Biochemist: A lysine on one of the target's loops meets both chains of this antibody Fv. The target is an archaeal RelE/StbE family mRNA interferase toxin from a type II toxin-antitoxin system.

Target: MKYKIKTTKPFEKDFKNSNKNIREIAINKIEKLRNNPHSFKRLHGSLKGKYSLRVGEYRIVYAIDDDKKEVILYCLSHRKKVYERV

Starting design: VH: EVKLVESGGGLVQPGGSLRLSCATSGFTLKNYHMAWVRQPPGKALEWLAFISNSGNVVTTDYSASVKGRFTISRDNSQSILYLQMNTLRAEDSATYYCARLDKKVGSYAYWGQGTLVTVSA VL: QVLMTQTPLSLPVSLGDQASISCRSSQSLLDDDDINVLEWYLQKPGQSPKLLIYKASNRFSGVPDRFSGSGSGTDFTLKISRVEAEDLGVYYCFQEYKHEETFGGGTKLEIK

A model of the two together, with the target as the first chain:
């Protein structure tokens, strides 16, 4: 029913380096992934199979493992730089 | 040089199974998104399945026409992409292509020559 | 499911003519970052498909500048300014933005 949130080292670095306002918004938005991770934007191209969660001008890129009921957070990146991190 | 070569096509009866292979060379398969696309004789291309690179999570997706019957997979050590096709129907008769996504543009820039599958009683 | 409708189904031309091929999607292909996630492919007789255009208007490497893509949202156009013999074949538009990636029905470019 609920999904577990898993992080990656790149995401943790991005989160640590973001300002306090972005971190607070991100925490609130990430909680929504526990119940309904499929409802947000699907990514295309080099990020196919991943999803995007909007945090102001930033995006959290994530994947869903339905078998394990896990959401894997890959990065927290400015919207214009999301595809540059491929 | 990127190269994709499909094999494993042939004649099969309705209800049967077949596994297609796509031998890859010139790149490291685990780092790339791959797809299967088919084309019935004289008809349009139809996307079937997608498999992501081998990051933390491998994701797959399927067209409604094959979901539950076809399985995309790969063996990164052998550099082979697979399509397992079960419960085959006459409408599955087509040329089957594998395709690799180009990392920079994010589109299927590399294709094999295709392998023909004929499902006939 | 996104329906991709191409017109015309067949486009007879003389060499040197301008050709124009239309693709209409049942849903907008413009993403939140103003990118149109629409591609064009050419399949020459007896060959595998080849990528021509990505993100609606960008030519893939090696594609001649006589090919141009345009449009946004639901309406897209591929133009060939001066048709050459190597341009003959079937053109497909393709979307991979929405769930279940879909091709258009194809437009056959052929000699009158």
């Amino acid at each position: 029913m609920k999904y577990k949130i898993k992080t990656t080292k790149p995401f943790e670095k991005d989160f640590k380096n973001s300002n306090k306002n972005i971190r607070e918004i991100a925490i609130n938005k990430i909680e929504k992934l526990r119940n309904n991770p499929h409802s947000f934007k699907r990514l295309h191209g080099s990020l196919k199979g991943k999803y995007s969660l909007r945090v102001g001008e930033y995006r959290i890129v994530y994947a869903i493992d339905d078998d394990k009921k896990e959401v894997i957070l890959y990065c927290l990146s400015h919207r214009k730089k999301v595809y540059e991190r491929v | 040089e990127v190269k994709l070569v499909e094999s494993g096509g042939g004649l099969v009866q309705p209800g049967g199974s077949l596994r297609l292979s796509c031998a890859t060379s010139g790149f490291t398969l685990k780092n790339y998104h791959m797809a299967w696309v088919r084309q019935p004789p004289g008809k349009a291309l139809e996307w079937l399945a997608f498999i992501s690179n081998s990051g933390n999570v491998v994701t797959t997706d399927y067209s409604a026409s094959v979901k539950g019957r076809f399985t995309i997979s790969r063996d990164n050590s052998q550099s082979i992409l697979y399509l397992q096709m079960n419960t085959l129907r006459a409408e599955d008769s087509a040329t089957y292509y594998c395709a690799r996504l180009d990392k920079k543009v994010g589109s299927y820039a590399y294709w094999g020559q295709g392998t023909l599958v004929t499902v006939s009683a | 499911q996104v329906l991709m409708t191409q017109t015309p189904l067949s486009l007879p031309v003389s060499l040197g003519d301008q050709a124009s091929i239309s693709c209409r999607s049942s849903q907008s292909l413009l993403d939140d970052d103003d990118i149109n996630v629409l591609e064009w492919y050419l399949q020459k007789p007896g060959q595998s498909p080849k990528l021509l255009i990505y993100k609606a208007s960008n030519r893939f490497s090696g594609v001649p500048d006589r090919f141009s893509g345009s449009g946004s949202g639901t309406d897209f156009t591929l133009k060939i300014s001066r048709v050459e013999a190597e341009d003959l074949g079937v053109y497909y538009c393709f979307q991979e933005y929405k769930h279940e990636e879909t091709f258009g029905g194809g437009t056959k470019l052929e000699i009158k």

Structural biologist: That is Lys48, numbering sequentially along each chain. Residues marked heavy or light are the antibody's; the rest are the target's. All structures and binding changes here come from computational modelling, not measurement.

Biochemist: What does light p.Asp32His do?

Structural biologist: The aspartate, in CDR-L1, forms a salt bridge with Arg54. Predicted affinity decreases, and the histidine cannot be placed with confidence. Losing the charge pair is a plausible cause. The edit is dropped.

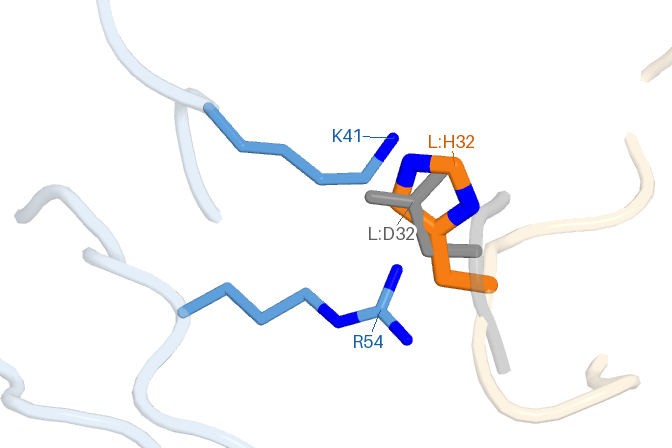
Light p.Asp32His near Lys41 and Arg54, with the old side chain gray, the new one orange and target residues blue. Dashes in these pictures mark polar contacts in a single prediction; the discussion ignores those that don't recur across predictions.

Biochemist: And heavy p.Leu101Val?

Structural biologist: This CDR-H3 leucine rests against Gly45. The edit is computed to be unfavorable and is discarded. The pose is uncertain, so I can only suggest that valine is too short.

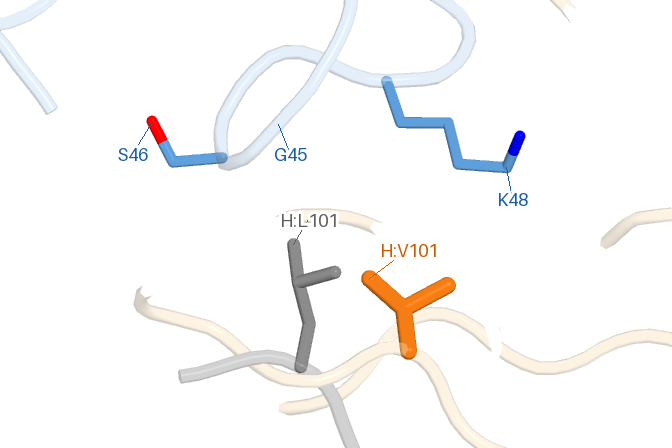
Heavy p.Leu101Val beside Gly45, Ser46 and Lys48.

Biochemist: What about heavy p.Leu29Phe with heavy p.Asn53Glu?

Structural biologist: The leucine has no stable target contact, and the asparagine, in CDR-H2, grazes Lys50. Together they give a predicted gain and enter the working design. The phenylalanine makes no lasting contact either, while the glutamate forms a salt bridge with Lys50. That seems the likelier cause, though neither edit is isolated.

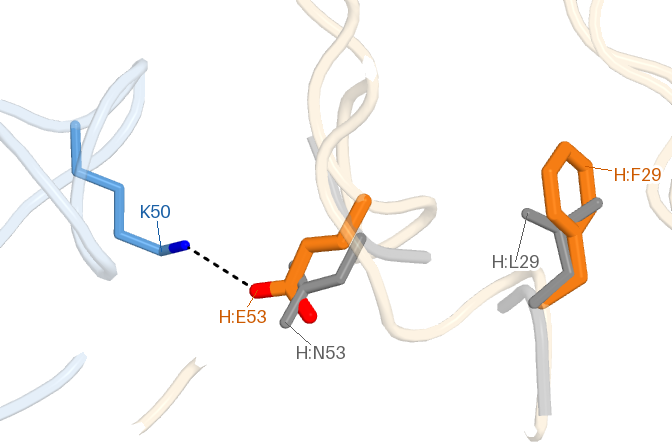
Heavy p.Asn53Glu and heavy p.Leu29Phe, with Lys50.

Biochemist: Then heavy p.Asn56Asp?

Structural biologist: The asparagine lies against Ile72 and hydrogen-bonds to Tyr74. The modelled interface improves, so the edit stays. Aspartate keeps both contacts; its charge may strengthen the hydrogen bond or suit this basic site.

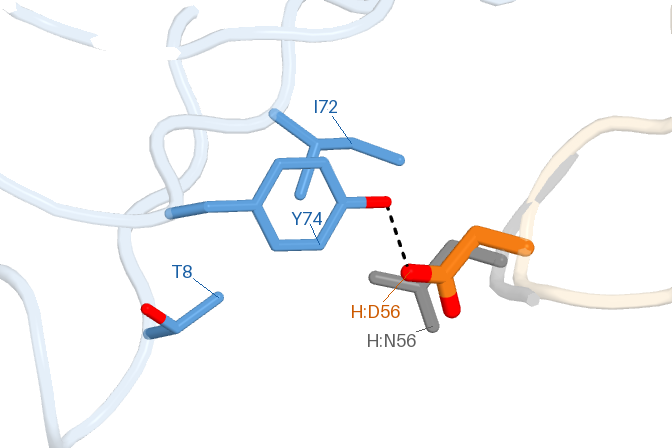
Heavy p.Asn56Asp among Thr8, Ile72 and Tyr74.

Biochemist: How does light p.Glu96Asp fare?

Structural biologist: This CDR-L3 glutamate hydrogen-bonds to the backbone of Gly45. The step is a predicted loss and is set aside. Aspartate only brushes His44, Gly45 and Lys48, perhaps retaining a charge near the interface without the reach to make that bond.

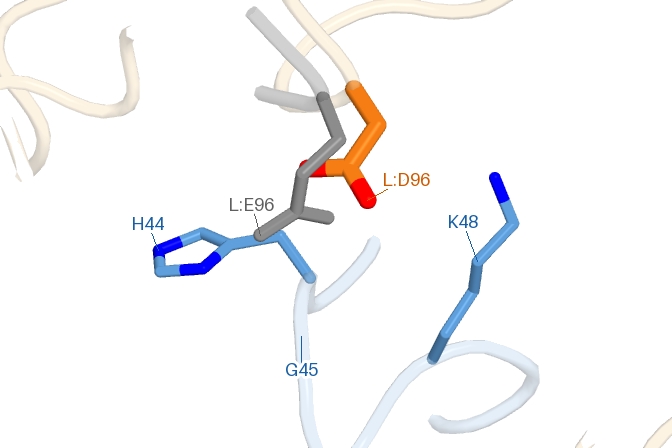
Light p.Glu96Asp near His44, Gly45 and Lys48.

Biochemist: And light p.Lys98Gly, in the same loop?

Structural biologist: The lysine makes only glancing contact with Lys48. Predicted affinity increases greatly, and glycine joins the working design. It hardly meets Arg42 or Lys48, but light Asp32 now pairs with Arg54 and lies against Lys41. Removing a positive charge probably eases repulsion, and glycine may let the loop settle.

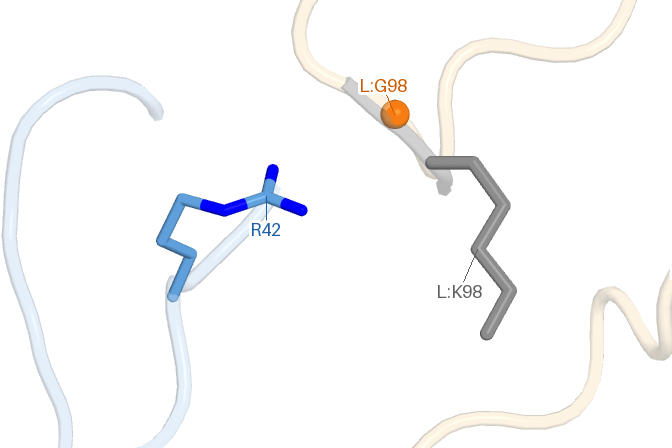
Light p.Lys98Gly near Arg42.

Biochemist: What happens with light p.Asp33Lys?

Structural biologist: The aspartate forms salt bridges with Arg59 and Arg79. The modelled interface deteriorates sharply, so aspartate stays. The lysine lies against Tyr83 instead, the pose shifts, and heavy Glu53 loses Lys50. The arginines presumably repel the reversed charge.

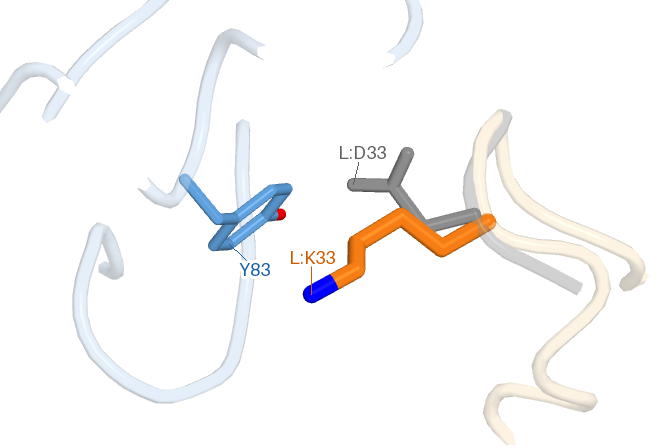
Light p.Asp33Lys near Tyr83, with the old binder laid onto the new pose.

Biochemist: And light p.Gly98Gln?

Structural biologist: The glycine sits at the edge of contact with Arg42 and Lys48. This is computed to be unfavorable, and glycine remains. Glutamine finds no stable partner, and contacts rearrange elsewhere. It may constrain the loop while offering nothing in return.

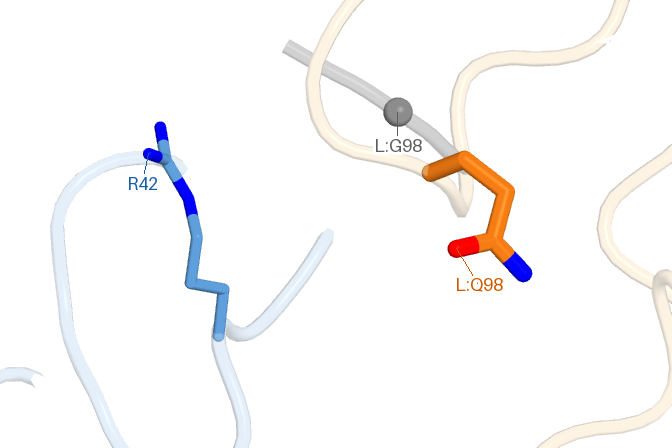
Light p.Gly98Gln near Arg42.

Biochemist: Take heavy p.Phe50Leu with light p.Tyr97Val.

Structural biologist: The phenylalanine packs against Lys48. The tyrosine packs against His44, and its backbone hydrogen-bonds to Arg42 and His44. The predicted loss is large, and both edits are dropped. Leucine still meets Lys48, but valine scarcely reaches His44. Lost aromatic packing is a likely cause, though the edits' shares are unknown.

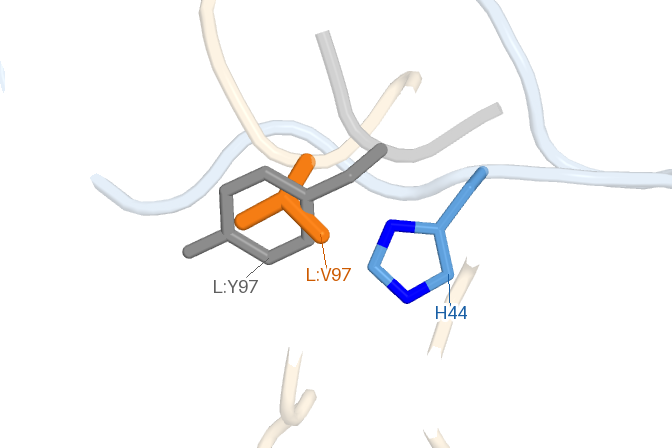
Light p.Tyr97Val beside His44.

Biochemist: What of light p.Glu96Ser with light p.His99Asp?

Structural biologist: The glutamate has its bond to the Gly45 backbone, and the histidine touches and hydrogen-bonds to Arg42. Predicted affinity increases, and both edits are carried forward. Serine only skims His44, while aspartate forms a salt bridge with Arg42 and a backbone hydrogen bond to Lys48. Heavy Lys103 also gains a backbone bond to Ser46. The new charge pair may outweigh the lost bond, but the edits cannot be separated.

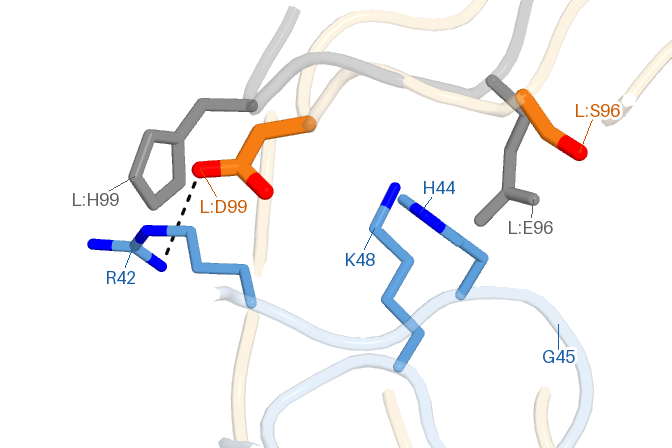
Light p.His99Asp and light p.Glu96Ser with Arg42, His44, Gly45 and Lys48.

Biochemist: And heavy p.Val57Phe with light p.Val37Thr?

Structural biologist: The heavy valine touches Asp65, and the light one His44. The pair is computed to be strongly unfavorable, so both valines stay. Phenylalanine spreads across Ala63, Ile64 and Asp65, and threonine still meets His44. These contacts do not explain the result.

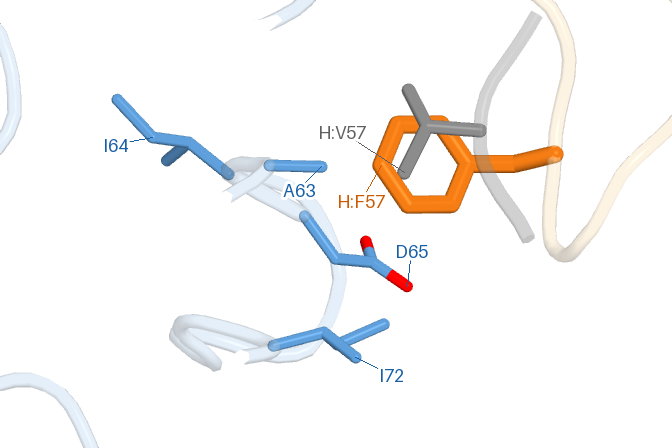
Heavy p.Val57Phe beside Ala63, Ile64, Asp65 and Ile72.

Biochemist: Does heavy p.Asp102Asn matter?

Structural biologist: The aspartate just brushes Ser46. Predicted affinity is essentially unchanged, and the working design keeps aspartate. Asparagine is equally peripheral, suggesting that this charge contributes little.

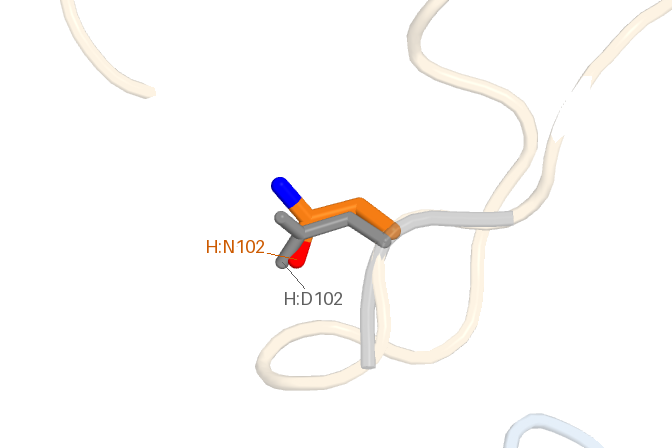
Heavy p.Asp102Asn, with no target residue close enough to draw.

Biochemist: How about heavy p.Glu53Gln with light p.Ser96Leu?

Structural biologist: The glutamate pairs with Lys50, and the serine lightly touches His44. The modelled interface deteriorates, and neither edit is kept. Glutamine has no steady contact, leucine only grazes His44 and Gly45, and light Asp32 loses Arg54. The missing salt bridges could account for it, though leucine may contribute.

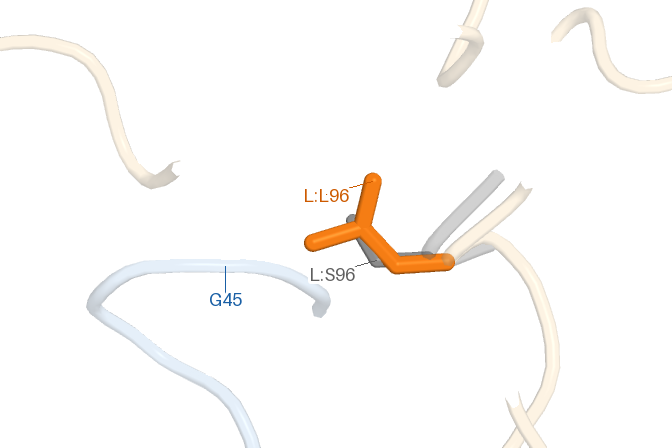
Light p.Ser96Leu near Gly45.

Biochemist: And heavy p.Val57Phe with light p.Asp31Arg?

Structural biologist: The valine rests on Asp65, and the aspartate on His44. Predicted affinity decreases steeply, so both edits are rejected. Phenylalanine covers Ala63, Ile64, Asp65 and Ile72, and arginine touches His44 and Tyr83, but light Asp32 loses Arg54. Arginine probably suits this basic surface poorly. The phenylalanine is suspect too, appearing in two large predicted losses, though never alone.

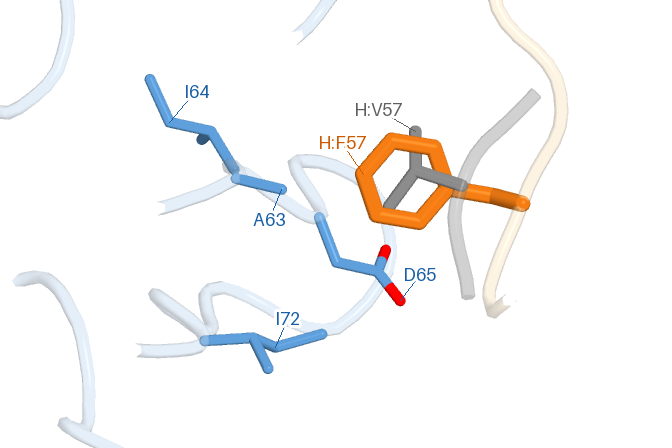
Heavy p.Val57Phe against Ala63, Ile64, Asp65 and Ile72.

Biochemist: What does light p.Gly98Glu do?

Structural biologist: The glycine is now only marginally in contact with Lys48. The step is computed to be about neutral, and glycine stays. Glutamate is just as marginal. Given how lysine and glutamine fare here, negative charge may offset the cost of carrying a side chain.

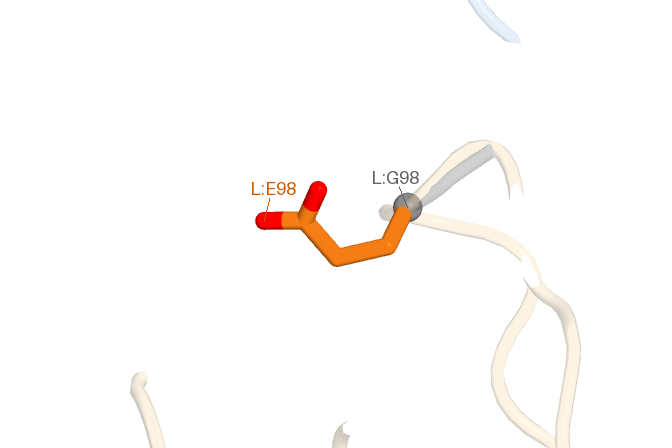
Light p.Gly98Glu, with no target residue within drawing distance.

Biochemist: And heavy p.Phe50Trp with light p.Glu101Trp?

Structural biologist: Both old residues meet Lys48, the phenylalanine by packing and the glutamate through a salt bridge. The result is a large predicted loss, and both edits are discarded. Both tryptophans lie against Lys48, the heavy one also reaching Gly49, but the salt bridge is gone. Lost charge pairing and crowding are both plausible.

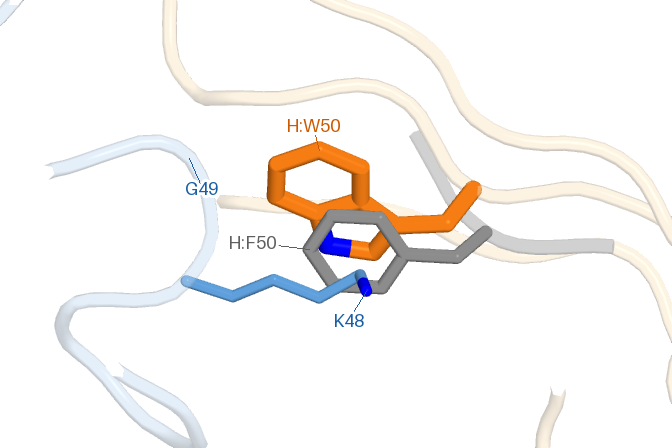
Heavy p.Phe50Trp beside Lys48 and Gly49.

Biochemist: Which design comes out best?

Structural biologist: The one carrying heavy p.Leu29Phe, p.Asn53Glu and p.Asn56Asp with light p.Glu96Ser, p.Lys98Gly and p.His99Asp. Its interface is confidently modelled and shows a large predicted gain over the start.

Final design: VH: EVKLVESGGGLVQPGGSLRLSCATSGFTFKNYHMAWVRQPPGKALEWLAFISESGDVVTTDYSASVKGRFTISRDNSQSILYLQMNTLRAEDSATYYCARLDKKVGSYAYWGQGTLVTVSA VL: QVLMTQTPLSLPVSLGDQASISCRSSQSLLDDDDINVLEWYLQKPGQSPKLLIYKASNRFSGVPDRFSGSGSGTDFTLKISRVEAEDLGVYYCFQSYGDEETFGGGTKLEIK

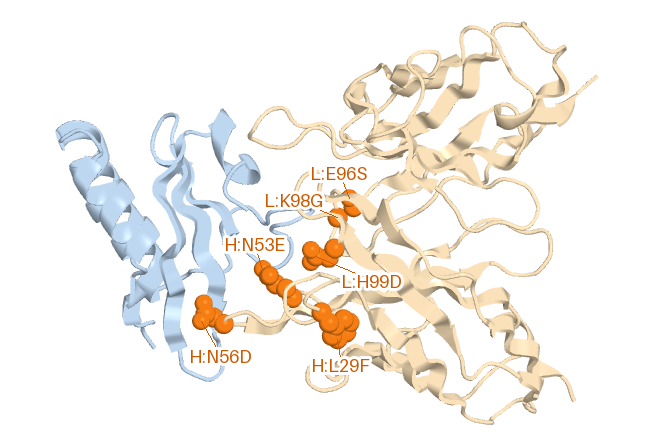
The whole final complex, target pale blue and binder pale orange, with side chains that differ from the start as orange spheres.

Biochemist: So what does this target want from a binder?

Structural biologist: The predictions favor acidic side chains placed opposite its basic ones. Light Asp32, Asp33 and Asp34 pair with Arg54, Arg59 and Arg79, respectively. Light Asp99 pairs with Arg42, heavy Glu53 with Lys50, and both light Glu101 and heavy Asp61 with Lys48. Aspartate is also preferred at heavy 56, beside Tyr74.

Around the loop from His44 to Lys48, they favor keeping the aromatic packing of light Tyr97 and heavy Phe50, the reach of heavy Leu101, and glycine or glutamate at light 98. They argue against positive charge at light 33 and 98, and against shortening light Glu96 to aspartate. More tentatively, since these edits only come in pairs, they disfavor arginine at light 31 and bulkier rings at heavy 50, heavy 57 and light 101, even where those touch more of the target.